Mutating a nanobody against a RiboL-PSP-HEPN domain protein

The target is a RiboL-PSP-HEPN domain-containing protein from Gammaproteobacteria.

Target sequence: MILKLSNYHSVLYCATDPNRPIEKEAIAKGIELNVDDLKLAKILKECDKHLQRINEAYSDMTAFMLLTSDKYENLSKDEVQALDQYLFRFTKLQDAMGEKLFKALLGKFAENTDRLSFLDVIKKLEKYIALDIANEWHDLRKIRNQLAHEYEDDPIGMANSINLIYAKKAVIGSIYLAIKTKCDEIFSV

Starting nanobody, numbered sequentially rather than by an antibody scheme: QVQLVESGGGLVQAGDSLRVSCAGSGFEFDMYAMGWFRQAPGKEREFVASIRFSGKTNYADSVRGRFTISRDNAESMMYLQMNSLKPEDTAVYYCAAGPEFLRSLRRPEDYTYWGQGTQVTVSS

This is the structural model for those sequences.
């Protein structure tokens, strides 16, 4: 038997250069890719990058977190840059997971997600990959909605919302990594 | 490079206490559930205890009340305090890290990263 990488692992092998699209790397390496595995791998590569940037920004923030309203109003330029990167990447990871990753994964189980509600997507995901994430994901959505309604002229509300999302780094990261681990296990063949 | 390194194993007498430790590196320790497994010669690797990043614990029935699992996320450390040791506790003890939000953390396949193990021997 000729030993071959699974199509999923072949896509991961092609995803080693962050500056090059997976398709171009596959062509350069002479690898044919399944469309569904390519879609999933592209989403995972995007999520990996967001998590990497979250972790880097978080490390830069530990020296000045948590915020009071006074500290929020007196953040240095470098502190603002770290905070903005954290919030941007947190939001991007959450969006990529909720809008793309969960649905792409359900598609691998032959589910049609076009007509599923958000709750139905989460319930099916938990069933297929034996996760228990619904309550934590709901909390993340509430915090994201709270932050989206804050205004720059309310430093108390902004500081509180930022402190909440800062406290959720481990939660969003853990949800993503659990899903990624299951993708690797289920589709490694 | 993900590494889990156990330490603190050794030879003790029945009834003694022993504390084994696990140091984690190369991954975001605070995003993972952690567990202890053990394997006696000729037996399958069996669950001992797990601890979620929140601190929630679970124990095998054979060790409940005698063993205590704990973690220090700031230092990337996990511990197993083993009291009232018995000869049947003799095994290689393995540290493991796995996804937090699995419904069950009792099976070896629930865990992604593994240490090399530390020998615990309990003489009668």
């Amino acid at each position: 038997m000729i030993l071959k990488l699974s199509n999923y692992h072949s896509v991961l092998y092609c995803a080693t250069d962050p500056n090059r699209p997976i398709e171009k790397e596959a062509i350069a390496k002479g690898i044919e890719l399944n469309v569904d595995d390519l879609k999933l791998a592209k989403i995972l590569k995007e999520c990996d990058k967001h998590l990497q940037r979250i972790n880097e920004a978080y490390s830069d923030m530990t020296a000045f977190m948590l915020l009071t309203s006074d500290k929020y109003e007196n953040l240095s330029k470098d502190e603002v840059q770290a905070l903005d990167q954290y919030l941007f990447r947190f939001t991007k990871l959450q969006d990529a997971m909720g809008e793309k990753l969960f649905k792409a994964l359900l598609g691998k189980f032959a589910e049609n997600t076009d007509r599923l509600s958000f709750l139905d997507v989460i319930k099916k995901l938990e069933k297929y990959i034996a996760l228990d994430i619904a309550n934590e994901w709901h909390d993340l959505r509430k915090i994201r909605n709270q932050l989206a309604h804050e205004y720059e002229d309310d430093p108390i509300g902004m500081a509180n919302s930022i402190n909440l999302i800062y406290a959720k780094k481990a939660v969003i990261g853990s949800i993503y990594l659990a899903i990624k681990t299951k993708c690797d296990e289920i589709f490694s063949v | 490079q993900v590494q889990l390194v156990e330490s603190g194993g050794g030879l003790v007498q029945a009834g003694d206490s022993l504390r084994v430790s696990c140091a984690g590196s190369g991954f975001e320790f605070d995003m993972y559930a952690m567990g202890w497994f053990r394997q006696a010669p000729g037996k399958e690797r069996e669950f001992v205890a797990s601890i979620r990043f929140s601190g929630k614990t679970n124990y095998a029935d054979s060790v409940r009340g005698r063993f205590t699992i704990s973690r220090d996320n700031a230092e990337s450390m996990m511990y197993l305090q083993m009291n009232s040791l018995k000869p049947e506790d003799t095994a290689v003890y393995y540290c493991a890290a796995g996804p937090e939000f699995l419904r069950s953390l009792r099976r070896p396949e629930d865990y992604t990263y593994w240490g090399q193990g530390t020998q615990v021997t309990v003489s009668s």

Every structure and binding outcome described here is a computational prediction, not a measurement.

1. The nanobody mutation Y32->F, in CDR1, is predicted to be neutral. Both rings rest against target L177, which suggests that the tyrosine hydroxyl adds little beside this hydrophobic residue. The starting design remains the template, the best design so far and the basis for the next.

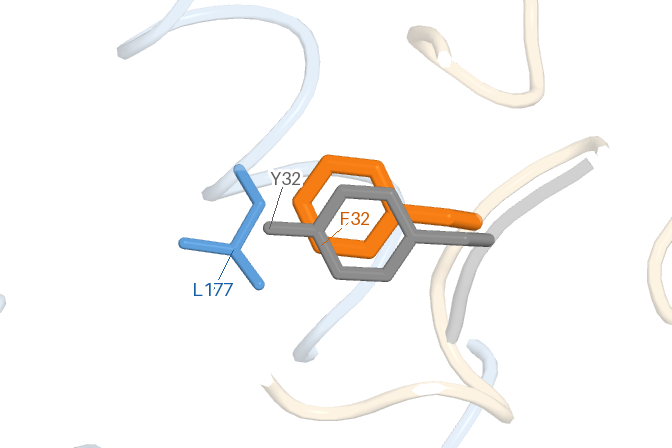
Y32->F beside L177, with the old side chain gray, the new one orange and the target blue. Only one of the repeated predictions is pictured each time, with dashes for its possible hydrogen bonds; the text follows the consensus of the predictions, so the two can differ.

2. With P99->L in CDR3, computed binding stays about the same. Proline touches target A178 and T181, and leucine keeps these contacts while also reaching L177. Nanobody R103 additionally meets target D132. This helical surface seems to accept either nonpolar side chain without rewarding the larger one, and the template keeps P99.

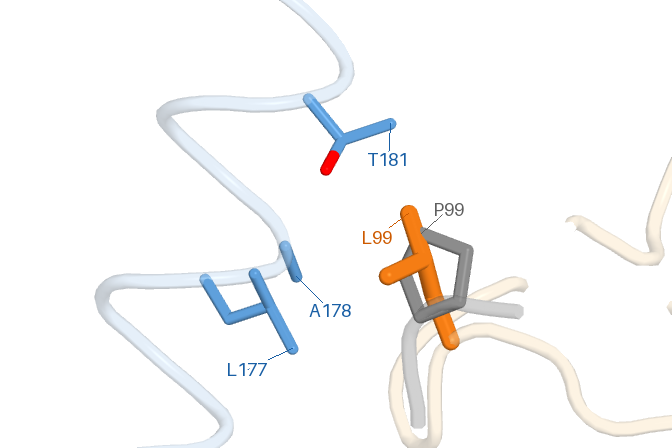
P99->L with target L177, A178 and T181.

3. Y32->E is predicted to impair binding severely. The ring that lay against target L177 is gone, and the nanobody can no longer be placed reliably. A carboxylate is a poor partner for leucine, and the ring may also help support the nanobody's own loops. Y32 stays.

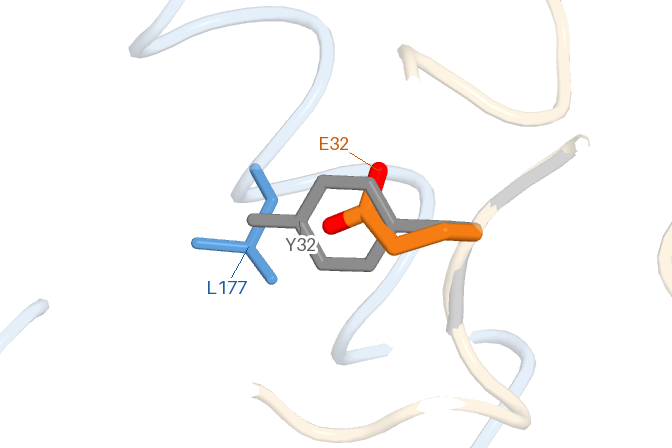
Y32->E near target L177, with the variant overlaid on the template's pose.

4. E28->Q, in CDR1, is predicted to boost binding. Glutamate touches target N55 and forms a salt bridge with K169, whereas glutamine hydrogen-bonds to N55 and lies against L177. The nanobody also repositions. Its F53, in CDR2, trades target V171 for Y58 and K169, and its E100 meets A170. Nanobody Y32 leaves L177, and M31 loses its backbone hydrogen bond to target S174. An amide can donate hydrogen bonds as well as accept them, which may help here, but the gain could equally come from the overall rearrangement. This design becomes the template.

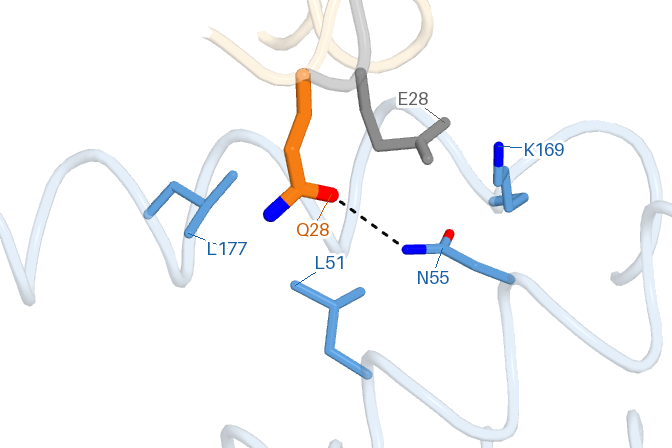
E28->Q with target L51, N55, K169 and L177.

5. Computed binding goes down sharply with R103->T in CDR3. In the current template, the arginine forms salt bridges with target E136 and D139. Threonine is short and uncharged, and the variant yields no dependable model of the complex. This acidic patch probably calls for a long, positively charged side chain, and R103 is retained.

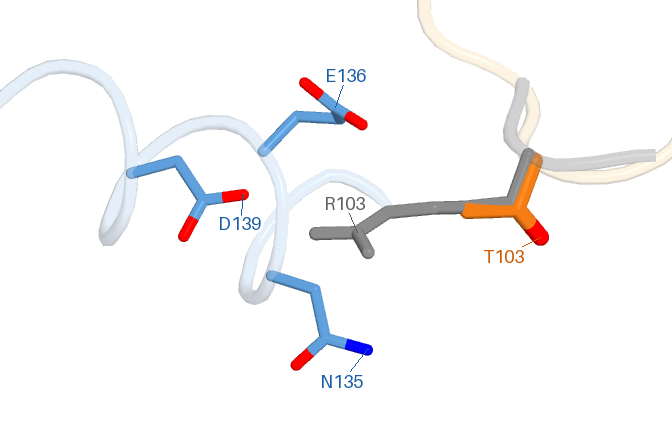
R103->T with target N135, E136 and D139.

6. Q28->V is predicted to be strongly deleterious. Glutamine hydrogen-bonds to target N55 while touching L177, but with valine the nanobody's position becomes uncertain. Valine could suit a leucine neighbor, yet it has neither the reach nor the polar tip to engage N55, a plausible reason for the loss. The template keeps Q28.

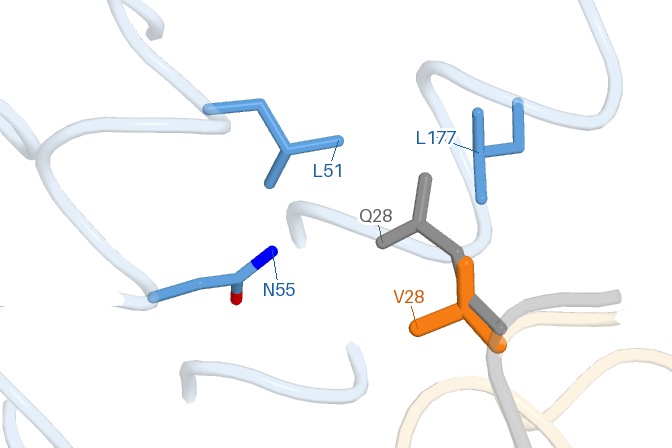
Q28->V with target L51, N55 and L177.

7. F101->W, in CDR3, is predicted to diminish binding greatly. Phenylalanine nestles among target I133, E136, S174, I175 and A178, and its backbone hydrogen-bonds to S174. No trustworthy arrangement emerges with tryptophan. The likely explanation is that this enclosed site has too little room for the larger double ring. The mutation is discarded.

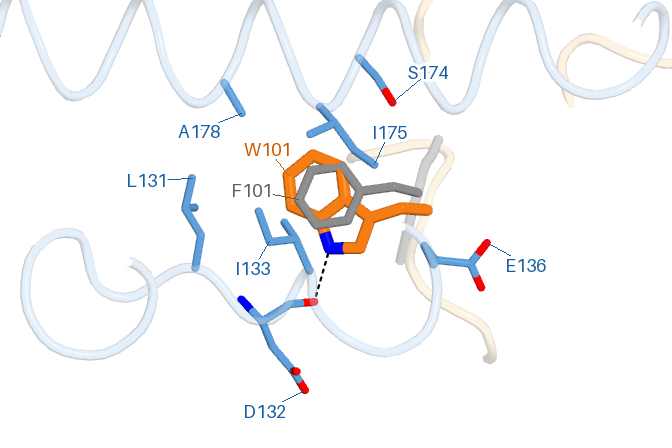
F101->W with target L131, D132, I133, E136, S174, I175 and A178.

8. Computed binding goes up substantially with M31->Y in CDR1. Methionine contacts target L51, A170, G173 and L177. Tyrosine keeps all of these, extends to K169 and S174, and both touches and hydrogen-bonds to N55. Alanine and glycine take up little space on a helix face, so A170 and G173 probably leave a shallow bed for a flat ring, with a polar partner at its edge. This design is the new template.

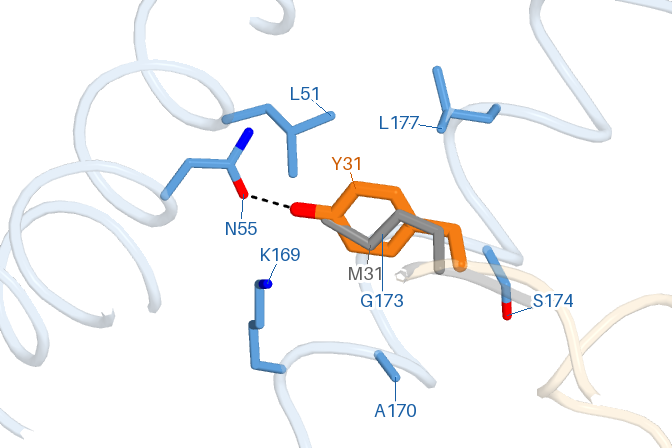
M31->Y with target L51, N55, K169, A170, G173, S174 and L177.

9. F101->Q is predicted to impair binding markedly. Glutamine touches target S174 and I175 and hydrogen-bonds to S174, but lacks the ring's contacts with I133, E136 and A178. As the nanobody moves, its F53 leaves target Y58 and its E100 leaves A170 and V171. Nanobody Q28 gains contact with target N55 and a hydrogen bond to K169, and Y32 returns to L177. These gains apparently fall short in an arrangement where glutamine only partly fills the site. The template keeps F101.

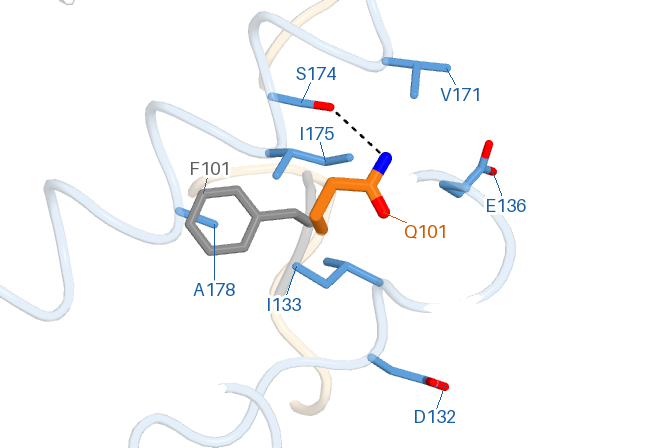
F101->Q with target D132, I133, E136, V171, S174, I175 and A178, the template overlaid on the new pose.

10. Together, Q28->E and the CDR3 mutation E100->M are predicted to be neutral. Position 28 gives up target L177 and recovers the N55 contact and K169 salt bridge, while position 100 moves from A170 and V171 to S174. In the altered pose, nanobody Y32 meets target L177 and P99 meets A178 and T181. However, F53 loses target Y58, and F101 loses A178 and its backbone hydrogen bond to S174. The exchanges seem to balance, though this design cannot separate the two mutations. Neither is carried forward.

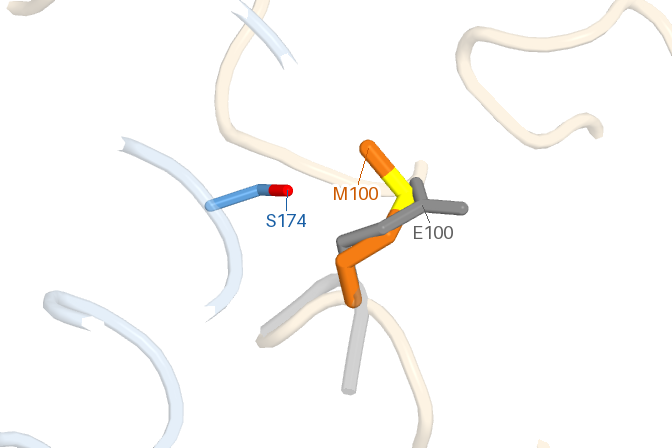
E100->M beside target S174, with the template overlaid on the new pose.

11. Y31->G is predicted to be highly deleterious. The ring's broad contact with the target and its hydrogen bond to N55 vanish, leaving only a backbone hydrogen bond to S174. The nanobody settles differently, with P99 against target L177 and A178 and a backbone hydrogen bond between F101 and target D132. Meanwhile, its D30 loses the salt bridge to target K169, and F53 loses Y58 and A170. The tyrosine appears both to cover the surface and to hold neighboring residues in place, and it stays.

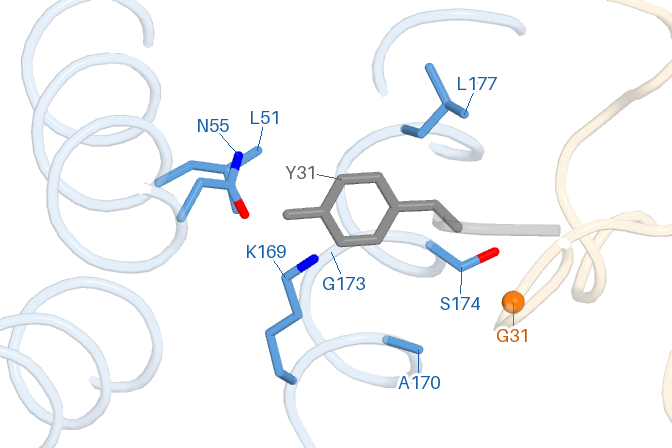
Y31->G with target L51, N55, K169, A170, G173, S174 and L177.

12. Combining Y31->N with F53->L in CDR2 is predicted to diminish binding. Asparagine hydrogen-bonds to the backbone of target A170, bonds to S174 through its own backbone, and touches G173, S174 and L177, but misses L51, N55 and K169. Leucine only grazes A170 and S174, where phenylalanine lay against Y58, K169 and A170. CDR3 also moves: P99 gains target A178 and T181, E100 trades A170 and V171 for S174, and F101 loses its bond to S174. Both smaller side chains cover less of the target, so either could be responsible. The template is unchanged.

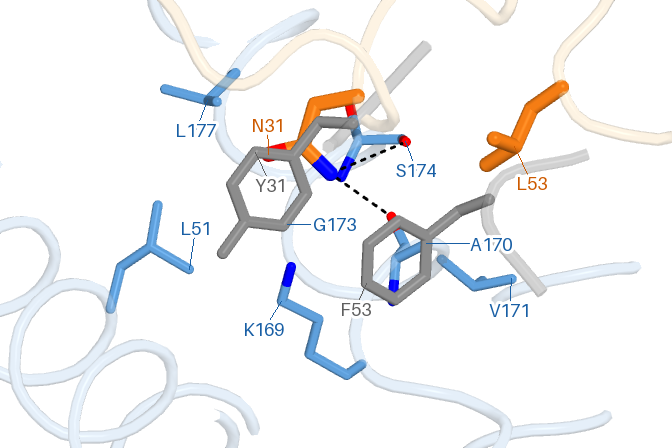
Y31->N and F53->L with target L51, K169, A170, V171, G173, S174 and L177.

13. E100->M alone leaves computed binding essentially unchanged. Methionine again touches target S174 in place of A170 and V171. With the accompanying movement, nanobody Q28 meets target N55 and hydrogen-bonds to K169, and D30 meets A170. F53 loses target Y58, and F101 loses A178 and its bond to S174. The charge at position 100 thus seems dispensable, and comparison with design 10 suggests that glutamate and glutamine serve similarly at position 28 in this setting. The template keeps E100.

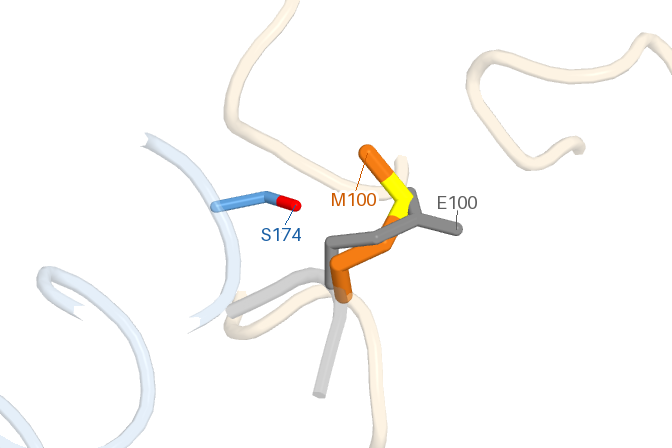
E100->M next to target S174, with the template superimposed on the new pose.

14. With Q28->N and E100->L, computed binding goes down steeply. In the template, Q28 touches target L177 and E100 touches A170 and V171, but the double mutant has no reliable placement, so there are no new contacts to compare. Asparagine may be too short, or branched leucine may fit worse than flexible glutamate and methionine. The effects cannot be separated, and both mutations are dropped.

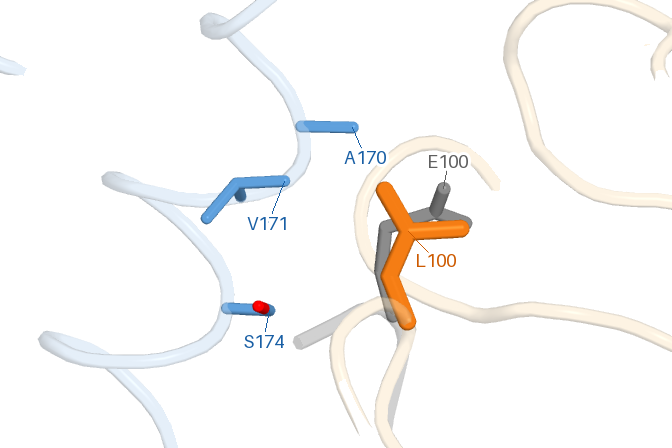
E100->L near target A170, V171 and S174, with the variant overlaid on the template's pose.

15. Pairing E100->M with F101->Q is predicted to improve binding. M100 moves to target S174, as before. Q101 lacks the ring's contact with A178, but lies against L131, D132, I133, S174 and I175, hydrogen-bonds to E136 and S174, and pairs backbone to backbone with D132. Nanobody Q28 gains target N55 and a hydrogen bond to K169, and D30 gains A170. F53 loses target Y58, while R103 exchanges its salt bridges with E136 and D139 for one with D132. Alone, E100->M is predicted to be neutral and F101->Q strongly deleterious, so the benefit belongs to the pair. Methionine may let CDR3 settle where glutamine can satisfy its polar groups. This design becomes the template.

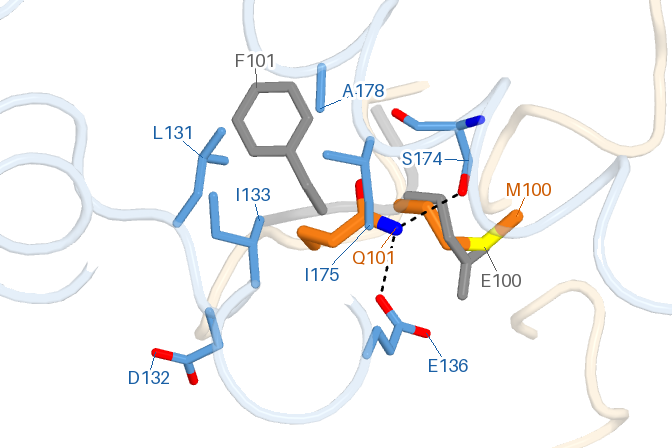
F101->Q and E100->M with target L131, D132, I133, E136, S174, I175 and A178, the template overlaid on the new pose.

Design 15 is the best overall, carrying E28->Q, M31->Y, E100->M and F101->Q. Its interface is modelled with confidence, and its predicted binding is far better than that of the starting nanobody.

Final sequence: QVQLVESGGGLVQAGDSLRVSCAGSGFQFDYYAMGWFRQAPGKEREFVASIRFSGKTNYADSVRGRFTISRDNAESMMYLQMNSLKPEDTAVYYCAAGPMQLRSLRRPEDYTYWGQGTQVTVSS

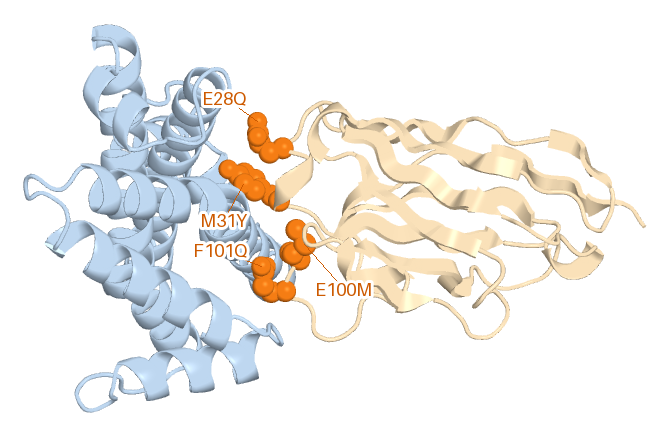
The whole final complex, with the target pale blue, the nanobody pale orange and the side chains that differ from the start as orange spheres.

For this target, the predictions favor a nanobody anchored through both CDR1 and CDR3. In CDR1, they favor tyrosine at position 31, lying over target A170 and G173 and hydrogen-bonding to N55. Position 28 suits a long polar side chain near target N55 and K169, with glutamine preferred or equal to glutamate, and position 32 accepts either tyrosine or phenylalanine. Nanobody D30 pairs with target K169 and F53 touches A170, though neither is tested alone.

In CDR3, the predictions favor arginine at position 103, within reach of the target's acidic D132, E136 and D139. The site around target I133, S174 and I175 takes phenylalanine at position 101, or does better with glutamine when M100 accompanies it. Position 99 tolerates proline or leucine. The predictions argue against stripping the side chain from position 31, and against valine at 28, glutamate at 32, threonine at 103, tryptophan at 101, or Q101 beside E100. They also disfavor the pairs N31 with L53 and N28 with L100.